Designing a minibinder for an Artemisia annua TIR domain protein

The binder covers a surface made mostly of helices and loops, where aromatic and aliphatic side chains lie among polar and charged ones. This surface belongs to the target, a Toll-Interleukin-Resistance (TIR) domain family protein from Artemisia annua. All structures and outcomes here are computed predictions, not laboratory measurements.

Target sequence: MASSSSHSDIPVSSSLSRNLDVFVSFKSSDTRDNIVDHLFTAFSPQEISTYKYDPTVPVDKSIVHTLIKAIKDSQISLLIFSENYADSYLCLEELACIMKCKDERGLIVMPVFYHVDPKDVQKLTGKYGEALEKHELENKDKVESWKKALVDASSIAGWEVNHIANGNESRYIKEIVETILNRLNRL

Starting binder, 64 residues: MKKLIKKIKEIIKIIIKIILAKKKSDSFDLPKSDRDNIYERMIIFNKAQLRYTIKQFLELLKKL

Here is the predicted structure of the unmutated complex.
Amino acid sequence: MASSSSHSDIPVSSSLSRNLDVFVSFKSSDTRDNIVDHLFTAFSPQEISTYKYDPTVPVDKSIVHTLIKAIKDSQISLLIFSENYADSYLCLEELACIMKCKDERGLIVMPVFYHVDPKDVQKLTGKYGEALEKHELENKDKVESWKKALVDASSIAGWEVNHIANGNESRYIKEIVETILNRLNRL
Amino acid sequence: MKKLIKKIKEIIKIIIKIILAKKKSDSFDLPKSDRDNIYERMIIFNKAQLRYTIKQFLELLKKL
Repeated sequence: MASSSSHSDIPVSSSLSRNLDVFVSFKSSDTRDNIVDHLFTAFSPQEISTYKYDPTVPVDKSIVHTLIKAIKDSQISLLIFSENYADSYLCLEELACIMKCKDERGLIVMPVFYHVDPKDVQKLTGKYGEALEKHELENKDKVESWKKALVDASSIAGWEVNHIANGNESRYIKEIVETILNRLNRL
Repeated sequence: MKKLIKKIKEIIKIIIKIILAKKKSDSFDLPKSDRDNIYERMIIFNKAQLRYTIKQFLELLKKL
């Protein structure tokens, strides 16, 4: 965080009030039982702030804007690439925003390949290829940007969480949280 | 005592949030899959908060 600039008077920044530590982008039906629940559970005692979902807020198009704003306010984005992630218009829009923030503002991106071969994300094959073919019919104007974001994100060093280690997810949770704390300079 | 009452109020508020998230509402301006994803995110997040808030409450009880 830079508190000053050589350009002109900068108002006391709402960016300080908007700074979140971590935004987690995920397809909840793929992860509802394990990894993201454990991540949120681990964040609170470490005082890692994340977007606070409030069910009194209506679930309509305005919440998409709110989630995009949360990404723009975050220091780290945790991308949970799961089997059906690319089926979701919402997830792909979050991904595109995350990768744009990485390129423009240095947002730290931490991909997690949750029971997904990273090659399927990189090569746009398997379930990811199938999802993009469907989007060519329904969201043609956005597909190229989503493809670029997927390929770029797949080249970032991350975690591979496979079925063989599914019962030992606590090790991955500890590693991810430690990396987050290290990137936030809180170790 | 005041800290215990504050935690009880927090727990109640979080339980209400979980109930509201499970009580989905129809909206035509987002696909159902994305609405369901958001409602499930609300449940997952608030359940984690509930676990932590209950833990804090129990720690306060131990000090009594």

Substitutions are always in the binder, and target residues are identified as such. Each mutant is built on, and compared with, the best design so far.

Problem: How does R41->I/M42->F, in the second helix, affect binding?

Solution: It is predicted to weaken binding greatly. R41 forms a salt bridge with target E94 and hydrogen bonds with target Y53 and the F26 backbone, while M42 rests against target Y53, P55 and V59. Isoleucine cannot supply those polar bonds, a plausible cost, although the mutant cannot be placed reliably.

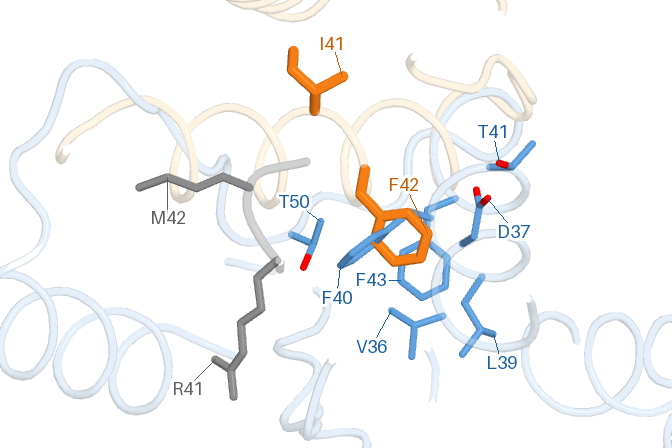
R41->I/M42->F overlaid on the earlier pose near target D37, F40 and T50, with old side chains gray, new ones orange and target residues blue. Each close-up shows one of several predicted models, with close polar atoms joined by dashes; the discussion ignores those that don't recur across predictions.

Problem: What follows from D29->K/N37->L/R41->T, spanning the loop and second helix?

Solution: Predicted binding weakens sharply, and no dependable pose emerges. Originally D29 touches target D60 and K61, and N37 hydrogen-bonds to target S28. Removing the asparagine amide along with R41 probably dismantles a polar network.

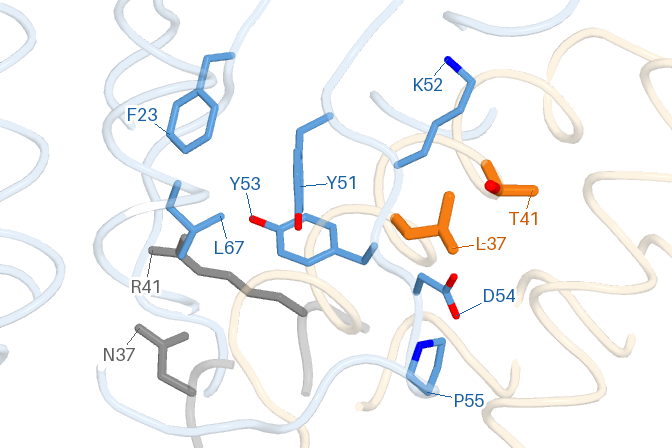
N37->L/R41->T superimposed on the earlier pose, with target F23, Y53 and L67.

Problem: How does the neighboring pair E40->Y/R41->N fare?

Solution: The pair is predicted to weaken binding. The binder shifts, and Y40 reaches beyond target S28 to F26, R32 and the D33 backbone. The short N41 only touches target F26, so the tyrosine's gains may not repay arginine's lost bonds.

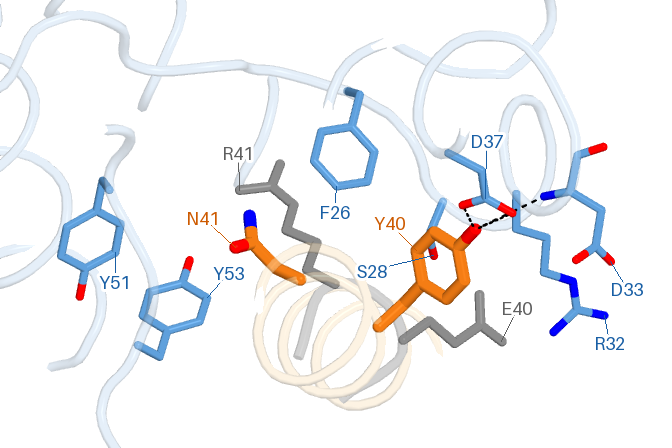
E40->Y/R41->N with target F26, S28, R32 and Y53.

Problem: What does K17->R/D34->N, one substitution in each helix, do?

Solution: It is predicted to strengthen binding, and both substitutions are carried forward. R17 keeps lysine's contact with target P55 and adds a salt bridge to target D54, while L20 settles against target P55 and T56. N34 gives up aspartate's hydrogen bonds to target S88 and L90. The first helix may supply the gain, but neither substitution is tested alone.

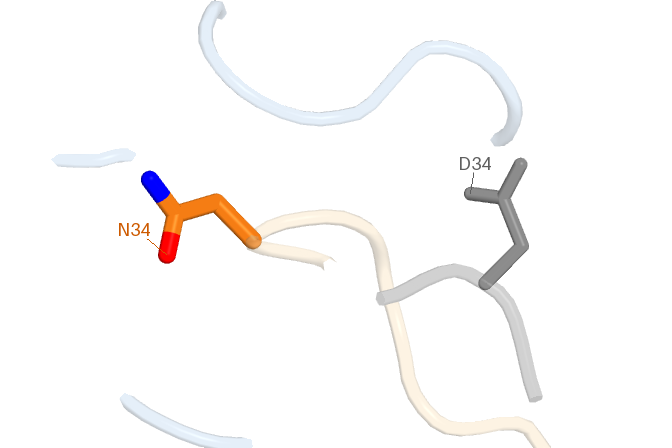
D34->N, with the old binder overlaid on the new pose and no target residue near enough to draw.

Problem: What happens with A21->M in the first helix?

Solution: Binding is predicted to weaken. Methionine touches target P55 as alanine does, but L20 loses target P55 and T56, and M42 also leaves that proline. The larger side chain seems to crowd out its neighbors.

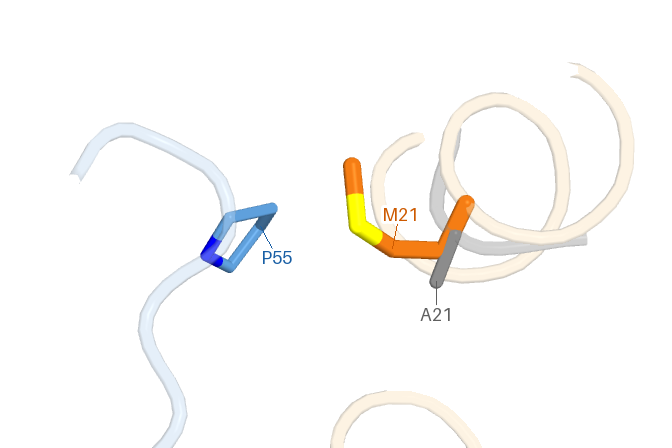
A21->M beside target P55.

Problem: How does D36->E, early in the second helix, compare?

Solution: Predicted binding is essentially unchanged, so D36 stays. Aspartate has a salt bridge to target K27 and a hydrogen bond to target S88. The longer glutamate instead bonds to target S28 and touches target L90, apparently an even trade.

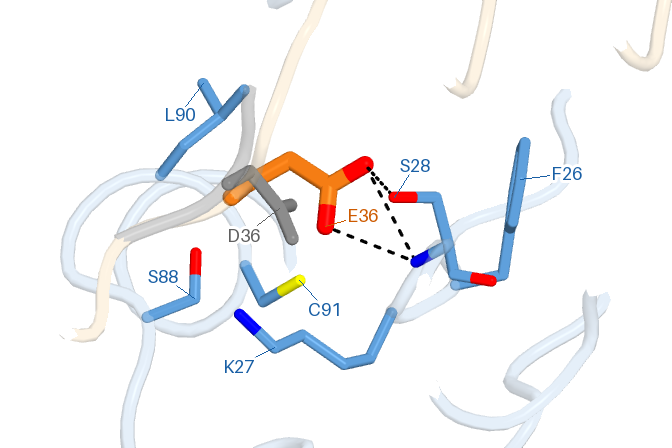
D36->E among target K27, S28, S88 and L90.

Problem: What is the effect of D36->S/F45->N/A48->L along the second helix?

Solution: A large weakening of binding is predicted, with no reliable placement. Beforehand, F45 lies against target F40, K52 and Y53, and A48 against target F40 and T41. Losing the ring, crowding the alanine site and removing the D36 salt bridge could each contribute.

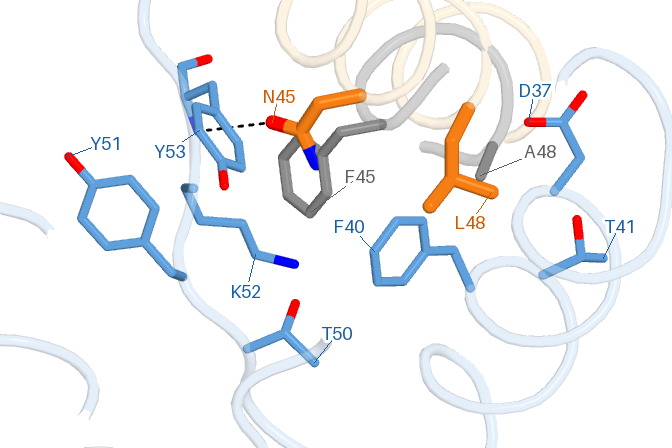
F45->N/A48->L with target F40, T41, K52 and Y53.

Problem: How does binding respond to R41->I/I44->N/F45->M?

Solution: It is predicted to weaken greatly, and the mutant's position is uncertain. I44 ordinarily meets target S28, D37 and F40. A polar residue here, with the F45 ring and R41 bonds also gone, probably leaves the target's aromatic patch poorly matched.

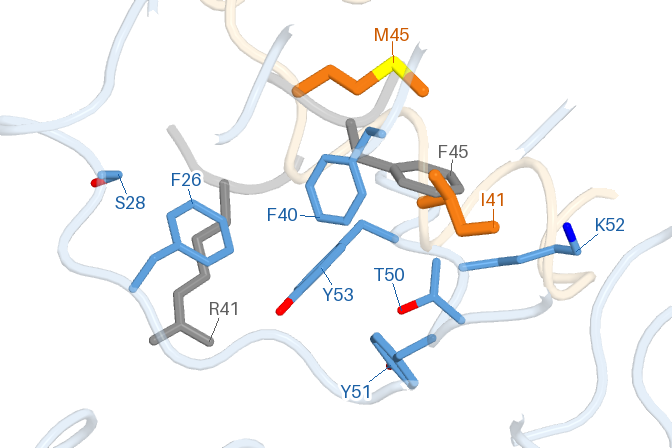
R41->I/F45->M laid over the earlier pose, with target F26, F40 and Y53.

Problem: What comes of L20->S/D36->M/I44->M, across both helices?

Solution: This mutant is predicted to weaken binding severely. In a shifted pose, S20 bonds to target Y53 in place of leucine's packing on target P55 and T56. M36 lacks the salt bridge to target K27, and M44 keeps target F40 while reaching F26, R32 and V36. R17 and A21 also leave target P55, suggesting that the first helix is unseated.

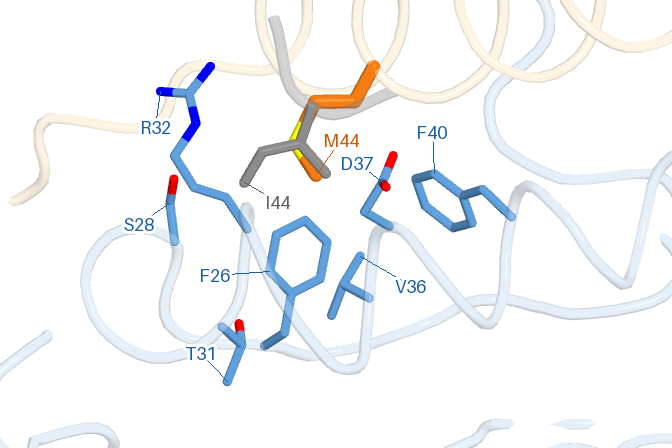
I44->M with target F26, R32, V36 and F40.

Problem: What does K24->Y do in the first helix?

Solution: It is predicted to strengthen binding and joins the best design so far. Lysine offers a hydrogen bond to the target P55 backbone, whereas tyrosine lies across target Y53, D54, P55 and V59. Its broad ring likely suits this partly nonpolar loop. The pose adjusts, bringing binder F28 and L30 onto target I63, though also placing R17 near the like charge of target K52.

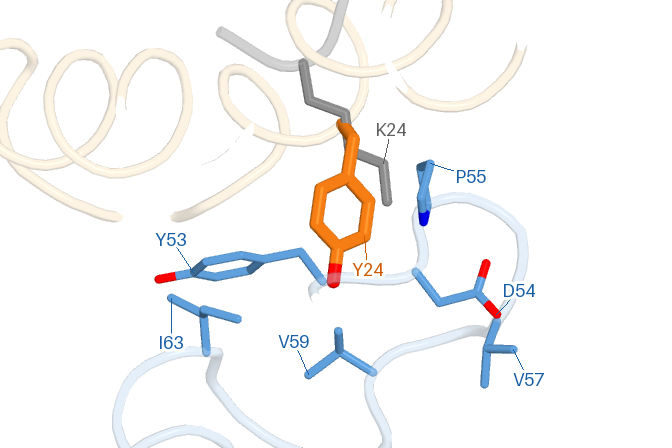
K24->Y with target Y53, D54, P55 and V59, the old binder overlaid on the new pose.

Problem: How does F28->N/Y52->E, in the loop and second helix, fare?

Solution: Predicted binding becomes much weaker. N28 loses phenylalanine's hold on target V59 and I63, and Y24 slips off target Y53 and D54. E52 still touches target S44 and P45, as tyrosine does. The contacts point toward lost hydrophobic packing in the loop, without excluding a cost from glutamate.

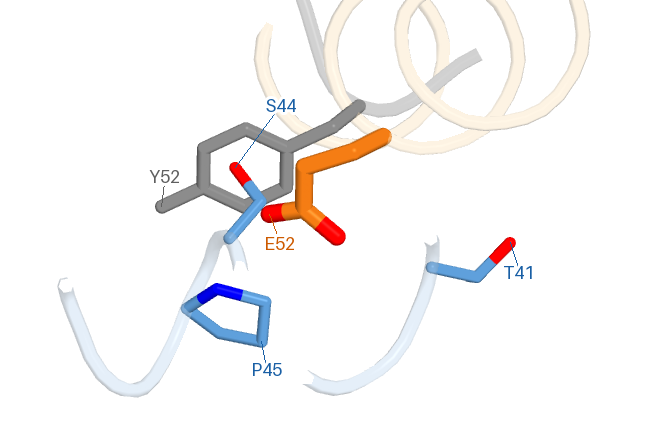
Y52->E near target T41, S44 and P45.

Problem: What results from L30->D/R41->Q?

Solution: The substitutions are predicted to weaken binding greatly. The binder moves, and D30 in its loop loses leucine's contact with target I63. Q41 still lies against target F26 and Y53 but makes neither the hydrogen bonds nor the salt bridge, suggesting that packing alone is insufficient there.

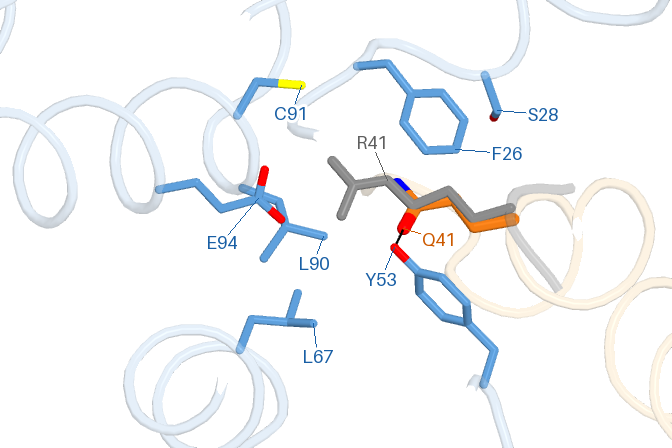
R41->Q with target F26, Y53 and E94.

Problem: How does R17->F/R41->Y/R51->S compare?

Solution: Binding is expected to weaken substantially. F17 escapes the like charge of target K52 and touches target P55 and T56. However, Y41 exchanges arginine's polar bonds for a hydrogen bond to the target Y51 backbone, and S51 loses the links to target D37 and T41. Leaving acidic target residues unpaired may outweigh any relief.

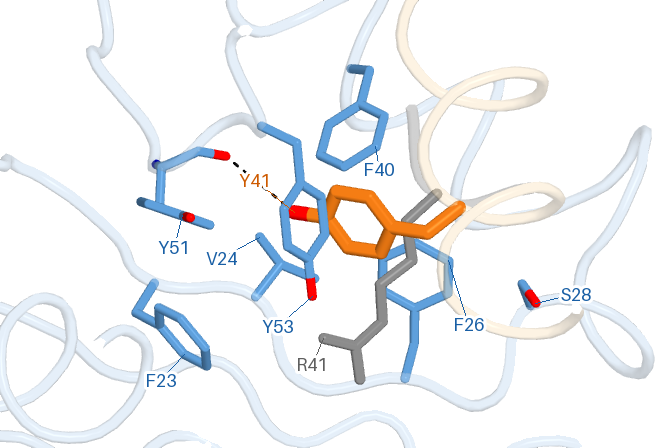
R41->Y among target F26, Y51 and Y53.

Problem: What is the outcome of R17->E/A48->I?

Solution: The prediction is a marked weakening of binding. E17 swaps a like-charge neighbor, target K52, for another, target D54. I48 extends beyond target F40 to D37 and T41, yet Y24 loses target Y53 and D54, and F28 loses target I63. Repulsion, added bulk or both may disturb the fit.

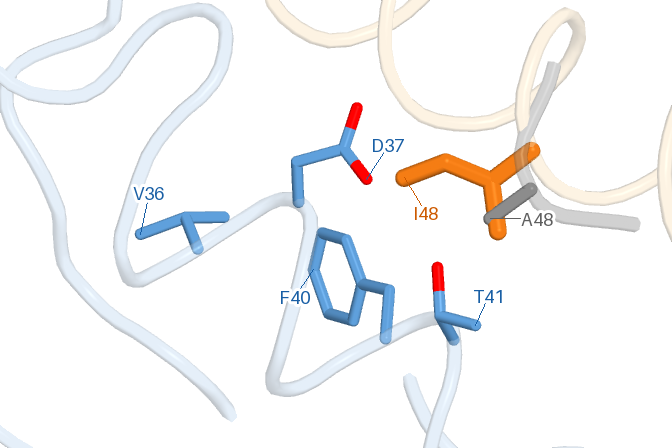
A48->I beside target D37, F40 and T41.

Problem: What does N34->D/E40->D/Y52->F do along the second helix?

Solution: It is predicted to strengthen binding, and all three substitutions are kept. By now N34 bonds to target S88 and the Y89 and L90 backbone; D34 does likewise, and its charge may suit backbone amides at the start of a helix. D40 keeps a hydrogen bond to target S28 and packs against it, but loses glutamate's salt bridge to target R32. F52 preserves contact with target S44 and P45, and I44 gains target F26. These modest changes do not clearly explain the improvement.

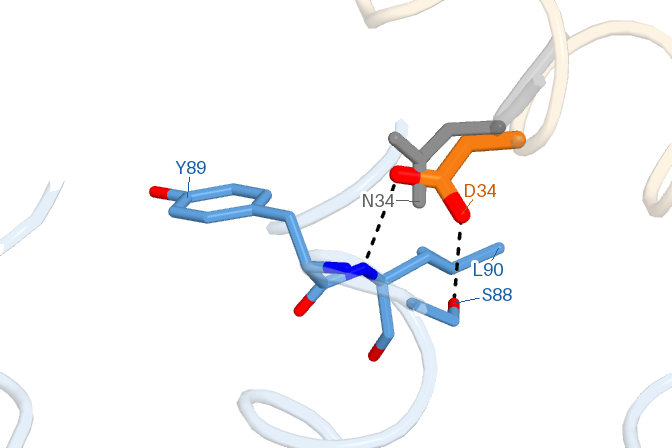
N34->D with target S88, Y89 and L90.

Problem: How does binding change with F28->W/R51->S?

Solution: It is predicted to weaken. Tryptophan retains target V59 and I63 and adds target S62, but serine loses arginine's salt bridge to target D37 and hydrogen bond to target T41. That loss is a plausible cause, although the larger ring could also contribute.

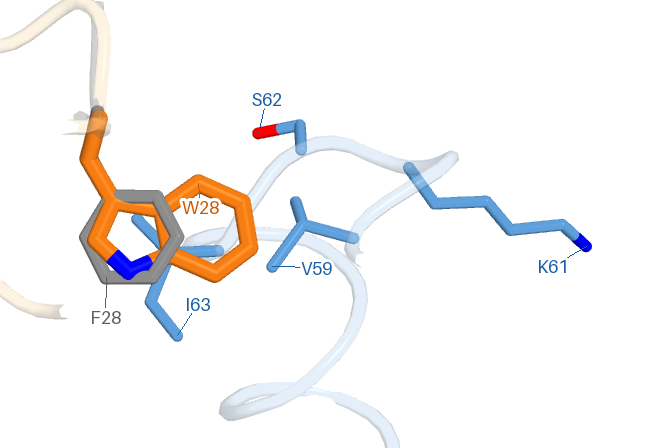
F28->W near target V59, S62 and I63.

Problem: What follows from F28->Y/R41->Y/F52->I?

Solution: This combination is predicted to weaken binding. Y28 keeps target V59 and I63, while I52 holds target S44 but loses P45. Y41 nestles among target F26, F40, Y51 and Y53, yet aromatic packing apparently cannot replace arginine's polar network.

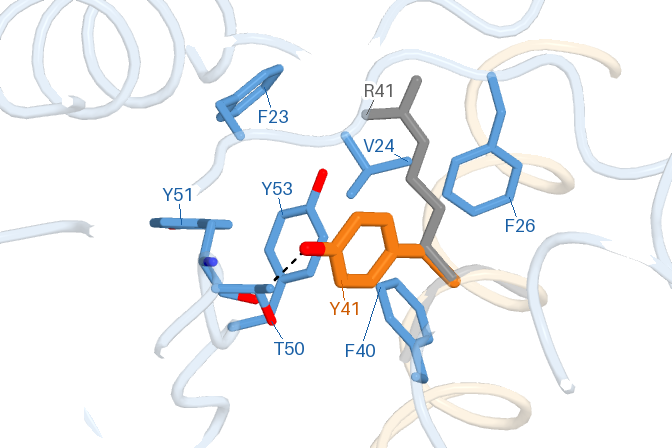
R41->Y with target F26, F40, Y51 and Y53.

The best design overall carries K17->R/K24->Y/E40->D/Y52->F, with position 34 restored to aspartate. It is predicted to bind far more strongly than the start, and its interface is modelled with confidence.

Final binder: MKKLIKKIKEIIKIIIRIILAKKYSDSFDLPKSDRDNIYDRMIIFNKAQLRFTIKQFLELLKKL

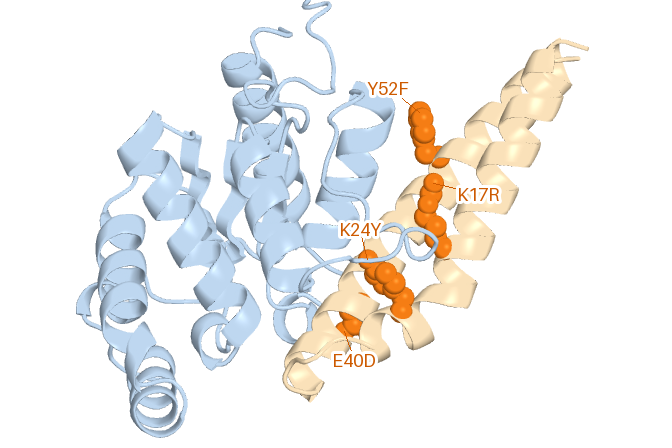
The final complex, with the target pale blue, the binder pale orange and side chains that differ from the start as orange spheres.

The predictions favor a polar center surrounded by hydrophobic packing. Binder R41 links target F26, Y53 and E94, and every mutant replacing it fares worse, though always with other substitutions present. Short polar side chains accompany it: D34 at target S88 to L90, and N37 and D40 at target S28. Farther along, R51 pairs with target D37.

Around that center, the models favor tyrosine at binder position 24 against the target's P55 loop, the only gain traced to a single substitution. They also favor nonpolar F28 and L30 over target I63, I44 and F45 over target F40, and a ring at position 52 by target P45. Position 36 accepts either acidic residue. The predictions argue against methionine at 21 and, less certainly because the substitutions come in groups, against bulk at 48, glutamate at 17, polar replacements for the hydrophobic contacts, and removing the arginines at 41 and 51.